User: The target is MoaD, a molybdenum cofactor biosynthesis protein from Actinomycetes, and the starting design is a nanobody.

Target sequence: MQIRWFAGAAHAAGVTQEDVEQQQEGTVREVLGRLRPGAVTVLERCSFRADGRGVDADAAWPSQAAVVDVLPPFTGG

Starting nanobody: QLQLVESGGGLVQAGGSMRLSCAASRNIEFYYMGWHRQAPGKQRELVAKILADETDYADSVKGRFTISRDNTKNTVYLQMNSLKVEDTAVYYCAAYIDLDDSYYWGQGTQVTVSS

Folding the sequences together gives this model.
């Protein structure tokens, strides 16, 4: 599974993309915050996509997705 | 350090079309990318912006201008259709991150629309 970090989320995470194991324990927010602790605060403002479909931050980790996108607010910029 | 170079500007008649290009010195896939313009005596204004698959436009250009990108070429485009004299400006490519006010700017390309 690939995680893609965009704009200010990438800056906070310290990477633009990374490969991770498909199976992860927890919610989208919990998993991403464990992978990139520096992004925990910015993740509160982000939206998330699994294979292009929007997913809630508190949804279970989308273990069947090929790509997860972390997008900061587009209109808040 | 990210460098941006605009091209494709010039003289065009009203009602005509033009495509601007912005070549980046490295991968731009994960940045906000935008086109801004500055007419003589006016402040620089946002024309269009793109992040991932999301686009947004100034009201004055909606339906006439299209921002797009080709990440394999590290290039952002502005397709400008139905050009008006009031579209005459220097057009600047920009890249930025929403968490701070850091912007990378190109040198600009002149677009002149004649009646």

How does this design sit on the target?

Expert: The predictions do not settle on a placement, so it has no reliable contacts to describe. Every structure here is computed, and every statement about binding is drawn from those structures rather than from measurement. Residues are numbered sequentially along each chain, not by an antibody scheme. Each design is compared with the baseline, meaning the best design up to that point.

User: What happens with E54→Q and D56→R together, in the binder's CDR2?

Expert: Neither acidic residue has a definable partner beforehand. With both mutations, computed binding goes up, and this design becomes the baseline. Q54 now lies against target F74, while R56 meets F74 and G76 in the target's C-terminal tail. Removing negative charge may make this part of CDR2 easier to place beside an aromatic ring, but this design cannot separate the two mutations.

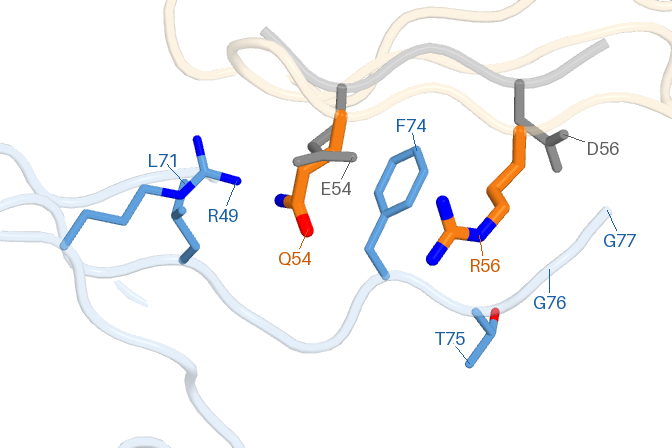
Binder mutations E54→Q and D56→R are shown with old side chains in gray, new ones in orange, and target residues, including R49, F74 and G76, in blue. The close-ups each come from a single predicted structure, whose polar contacts are dashed; the text follows the consensus of the predictions, so the two can differ.

User: What about I97→L in CDR3?

Expert: Binder I97 rests against target A7. The mutation is predicted to be harmless but no improvement, so I97 stays. Leucine keeps the A7 contact and forms a hydrogen bond between its backbone and that of target G8. Meanwhile, binder L46 loses target G77 and binder L99 loses G8, so the changes may offset each other.

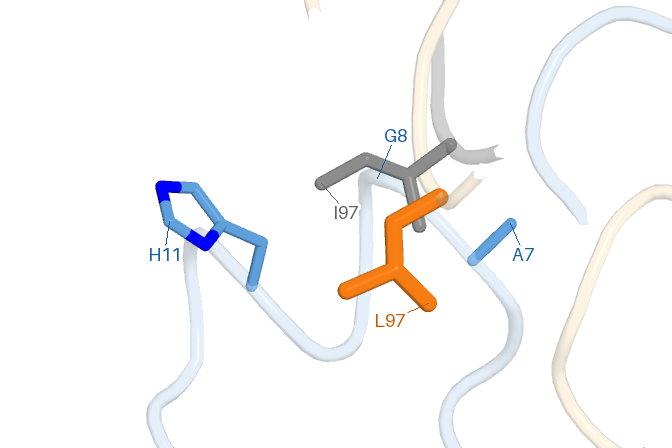
Binder I97→L is shown beside target A7, G8 and H11.

User: And S102→D, further along that loop?

Expert: Binder S102 has no consistent partner on the target. Computed binding is about the same, and the mutation is not kept. Aspartate finds no partner either, which probably explains why the charge is tolerated. The contact between binder L46 and target G77 disappears without evident cost.

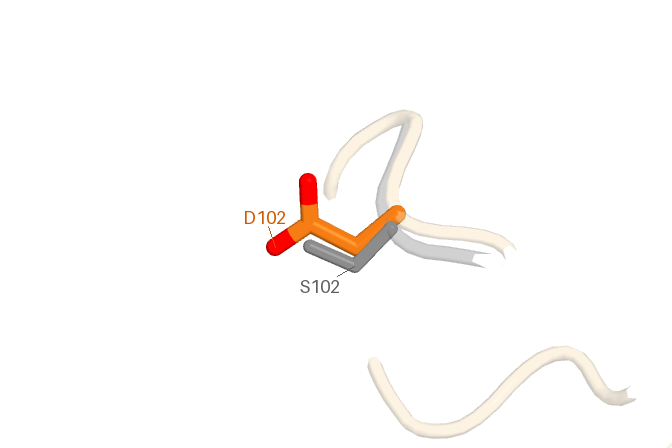
Binder S102→D is shown with no target residue near enough to draw.

User: How does R56→Q fare?

Expert: Binder R56 lies along target F74 and G76. Replacing it brings neither a predicted gain nor a loss, so the baseline stands. Glutamine touches only F74. The L46 contact goes again, as does a hydrogen bond from binder K49 to the backbone of target T75. A positive charge at position 56 seems dispensable.

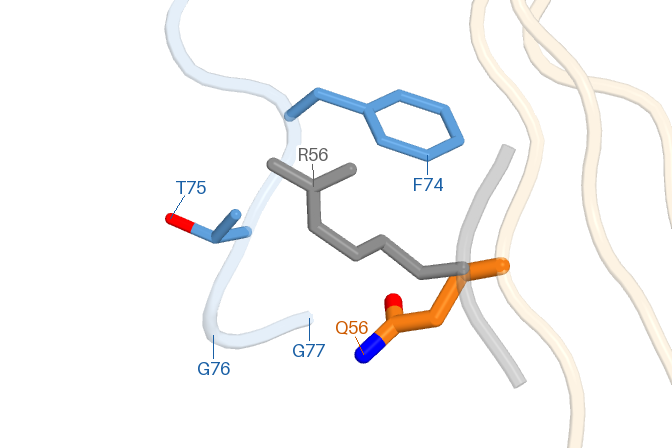
Binder R56→Q is shown with target F74, T75, G76 and G77.

User: What does T55→V do next door?

Expert: Binder T55 only grazes target F74. The mutation is predicted to leave binding essentially unchanged and is not carried forward. Valine, similar in shape but lacking the hydroxyl, brushes F74 just as lightly, suggesting that this side chain is too peripheral to matter much.

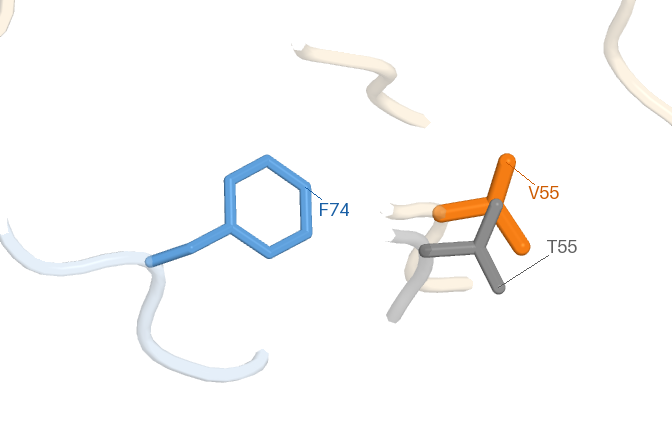
Binder T55→V is shown near target F74.

User: Suppose the binder takes K49→L in CDR2.

Expert: Binder K49 leans on target F74 and hydrogen-bonds with target T75, including its backbone. Computed binding holds roughly level, and lysine stays. Leucine retains the F74 contact, but its side chain cannot hydrogen-bond. Binder L46 and L99 also lose target G77 and G8, respectively. Nonpolar contact with the ring may make up the difference.

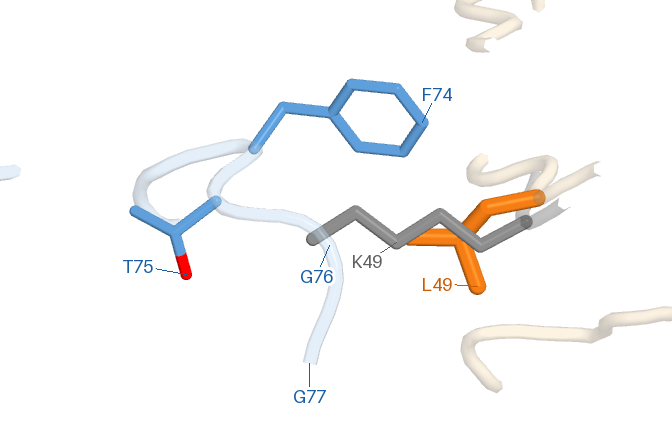
Binder K49→L is shown alongside target F74 through G77.

User: What if R56→E reverses the charge at position 56?

Expert: The baseline's arginine contacts target F74 and G76. The reversal is predicted to be harmless, with no gain to carry forward. Glutamate still lies on F74, although it gives up G76 and binder L46 loses target G77. Arginine, glutamine and glutamate all have methylene groups to offer the ring, which may count for more than their charge.

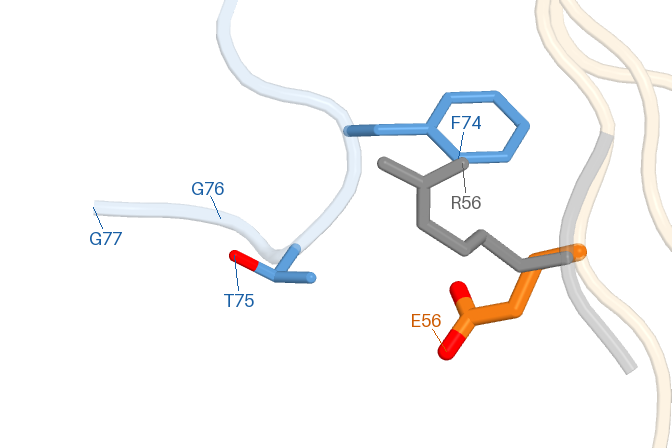
Binder R56→E is shown with target F74, T75, G76 and G77.

User: How about L51→W in CDR2?

Expert: Binder L51 nestles among target F6, P72 and F74. Tryptophan is predicted to weaken binding, so leucine is retained. The nanobody can no longer be placed reliably, leaving no new contacts to interpret. A plausible reason is that the bulky indole does not fit the hydrophobic space that leucine occupies.

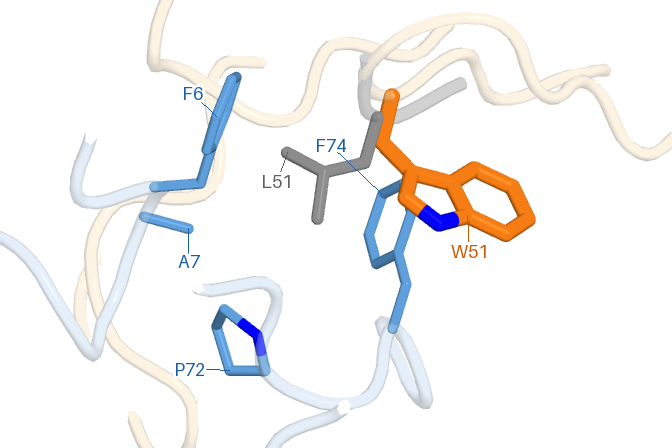
Binder L51→W is shown among target F6, A7, P72 and F74.

User: What follows from Y32→V in CDR1?

Expert: Binder Y32 touches target A7, P72 and F74 and hydrogen-bonds to the backbone of target P73. The result is a predicted gain, and V32 enters the baseline. Valine touches only F74, while binder R56 acquires a hydrogen bond to the F74 backbone. Losing contacts does not itself explain an improvement, but the smaller side chain may let the target's tail settle more comfortably against CDR2.

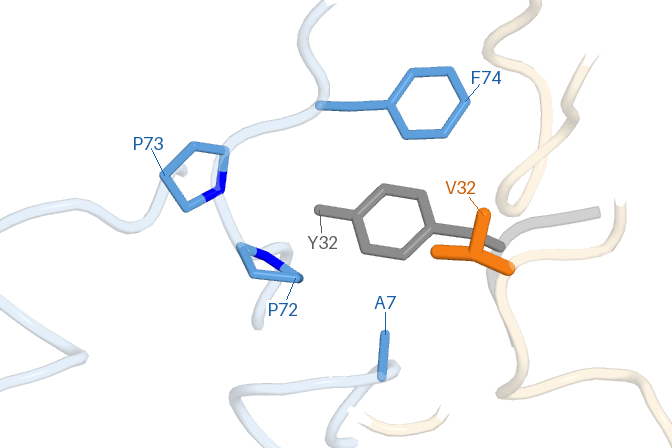
Binder Y32→V is shown with target A7, P72, P73 and F74.

User: What about combining L51→I with R56→E?

Expert: In this baseline, binder L51 contacts target F6, A7, P72 and F74, and binder R56 lies on F74 and bonds to its backbone. Computed binding goes down sharply, and neither mutation is kept. Isoleucine trades A7 for target L71, while glutamate touches F74 without the hydrogen bond.

Isoleucine branches closer to the backbone and may fit poorly here. The earlier tolerance of R56→E points toward that explanation, but it comes from a baseline without this hydrogen bond, so the blame remains uncertain.

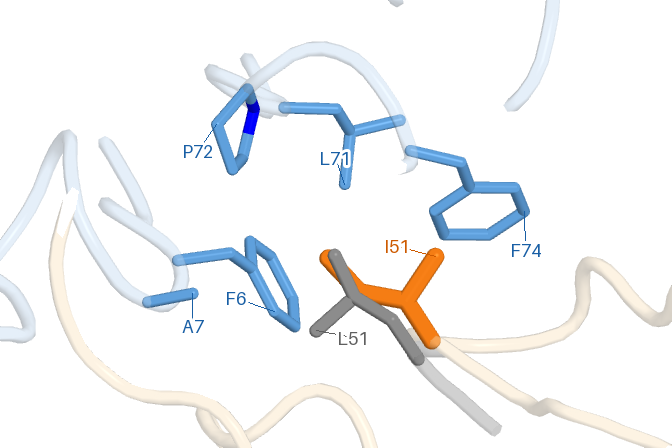
Binder L51→I is shown among target F6, A7, L71, P72 and F74.

User: And Q54→E together with I97→N?

Expert: Binder Q54 rests on target F74, and binder I97 shares a backbone hydrogen bond with target G8. This pair gives a large predicted loss and is dropped. E54 keeps F74 and forms a salt bridge with target R49, whereas N97 has no lasting contact. Binder L51 also gains target L71, and binder L99 gains target H11. Polar asparagine may loosen CDR3's hold, and glutamate may be costly to bury, but their shares cannot be separated here.

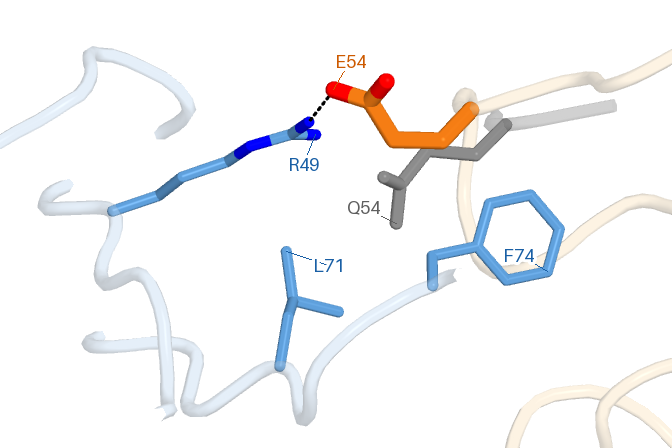
Binder Q54→E is shown beside target R49, L71 and F74.

User: What does I97→L do now that V32 is present?

Expert: Here binder I97 holds the target only through its backbone bond to G8. Leucine is predicted to strengthen binding, and this design becomes the baseline. L97 preserves that bond and adds contact with target A7, whose methyl group is a natural partner for a nonpolar side chain. The same mutation is neutral alongside binder Y32, which itself touches A7, so removing the tyrosine may change what fits best there.

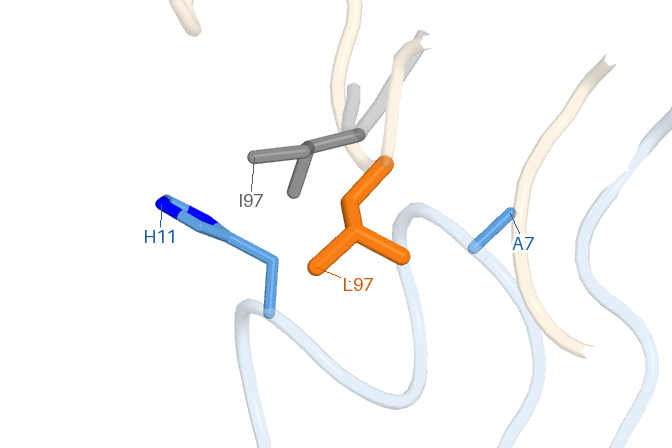
Binder I97→L is shown next to target A7 and H11.

User: How does F30→L in CDR1 turn out?

Expert: Binder F30 lies against target R4, F6, T16 and Q17, and its backbone hydrogen-bonds to that of target A7. The mutation is predicted to be very harmful, so F30 remains. Leucine keeps all those partners, but binder L51 loses A7 and binder L97 loses its bond to target G8. Binder D98 gains a backbone hydrogen bond to target H11. The broad, flat ring probably fills this site better and helps position the other loops.

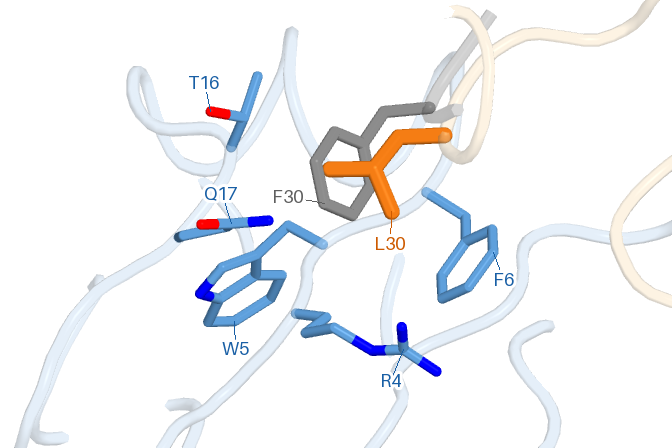
Binder F30→L is shown with target R4, W5, F6, T16 and Q17.

User: What comes of L99→P in CDR3?

Expert: Binder L99 makes no persistent target contact in this baseline. Proline is predicted to be helpful and is carried forward. It has no persistent contact either, so the contacts do not explain the gain. Because proline restricts the backbone, it might steady the loop carrying binder L97 and D98.

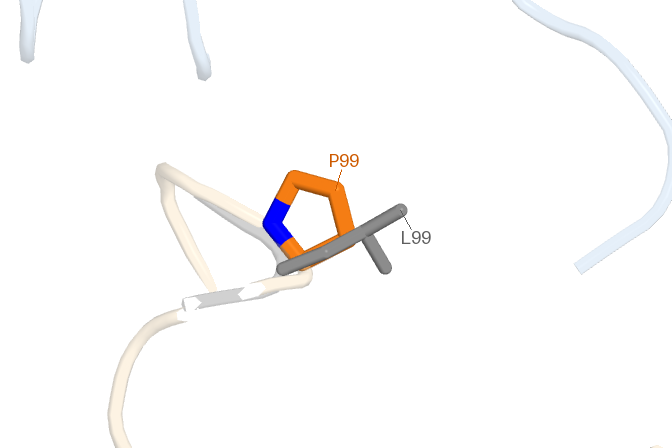
Binder L99→P is shown with no target residue within drawing range.

User: What about R56→V?

Expert: Binder R56 still touches target F74 and hydrogen-bonds to its backbone. Computed binding hardly moves, and arginine stays. Valine loses the bond but contacts target F74, T75 and G76. That wider contact may compensate, consistent with this position accepting quite different side chains.

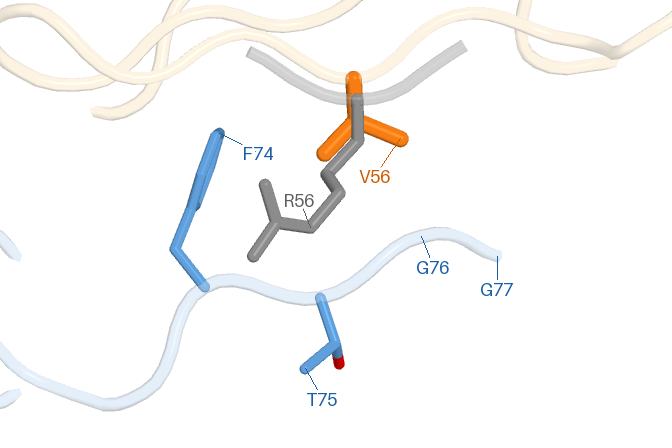
Binder R56→V is shown alongside target F74 through G77.

User: And K49→H on the binder?

Expert: Binder K49 sits against target F74 and donates a hydrogen bond to the backbone of target T75. With histidine, computed binding goes down, so the baseline is unchanged. H49 touches target F74 and G76 but lacks the bond. Since leucine also lacks it and is tolerated on an earlier baseline, the trouble may be the fit of a rigid, polar ring where an aliphatic chain serves.

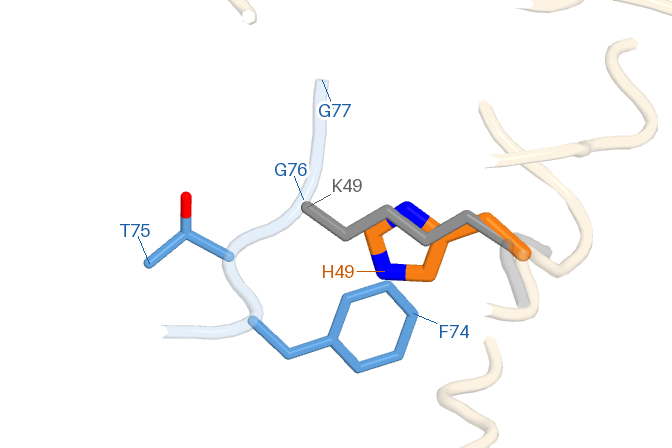
Binder K49→H is shown with target F74, T75, G76 and G77.

User: What does Q54→E do by itself?

Expert: Binder Q54 contacts target F74. The mutation is a predicted loss, and glutamine is kept. E54 maintains that contact and again makes a salt bridge with target R49. Stripping water from a carboxylate beside F74 may cost more than the bridge returns, and neighboring binder D53 is already acidic. This suggests that E54→Q contributes to the gain from the opening pair of mutations.

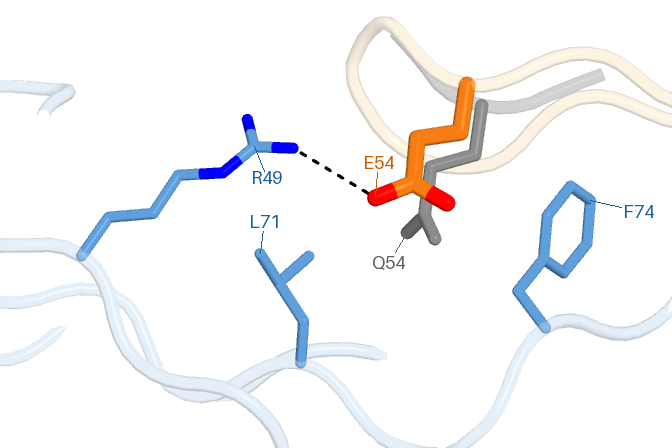
Binder Q54→E is shown near target R49, L71 and F74.

User: Which design comes out best overall?

Expert: It is the one carrying Y32→V, E54→Q, D56→R, I97→L and L99→P. Its predicted binding is far better than that of the starting nanobody, and its interface is modelled with confidence.

Final nanobody: QLQLVESGGGLVQAGGSMRLSCAASRNIEFYVMGWHRQAPGKQRELVAKILADQTRYADSVKGRFTISRDNTKNTVYLQMNSLKVEDTAVYYCAAYLDPDDSYYWGQGTQVTVSS

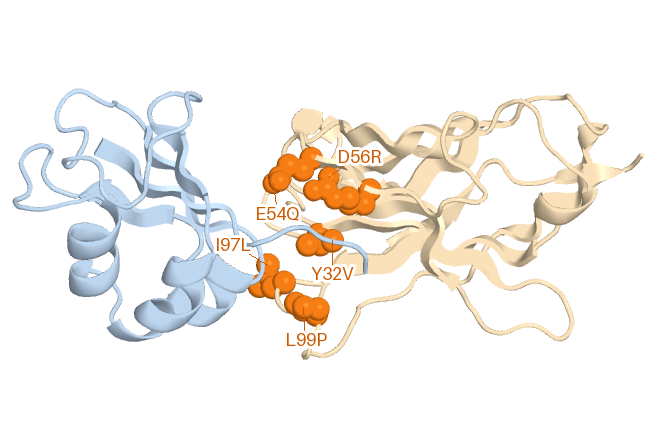
The whole final complex is shown with the target in pale blue, the binder in pale orange, and side chains that differ from the start as orange spheres.

User: What does this target want from a binder?

Expert: The predictions favor well-fitted nonpolar side chains around target F6, A7, P72 and F74. Binder F30 supplies an aromatic ring beside F6 and a backbone bond to A7, while binder L51 spans that whole patch, with A52 also touching F6. Around F74, they favor a small valine at binder position 32, neutral glutamine at 54, and an aliphatic stretch at 49, where lysine also bonds to the target's T75 backbone. Binder position 56 touches F74 too, but tolerates varied single mutations.

In CDR3, the favored combination with V32 is L97 against target A7 and G8, D98 against target H11, and proline at 99. Salt bridges join binder E29 to target R4 and binder D53 to target R49, though no mutation tests their importance.

The predictions argue against leucine at binder position 30, tryptophan at 51, histidine at 49, a return to tyrosine at 32, and glutamate at 54 despite its salt bridge. Isoleucine at 51 and asparagine at 97 also warrant caution, although each appears only in a paired mutation.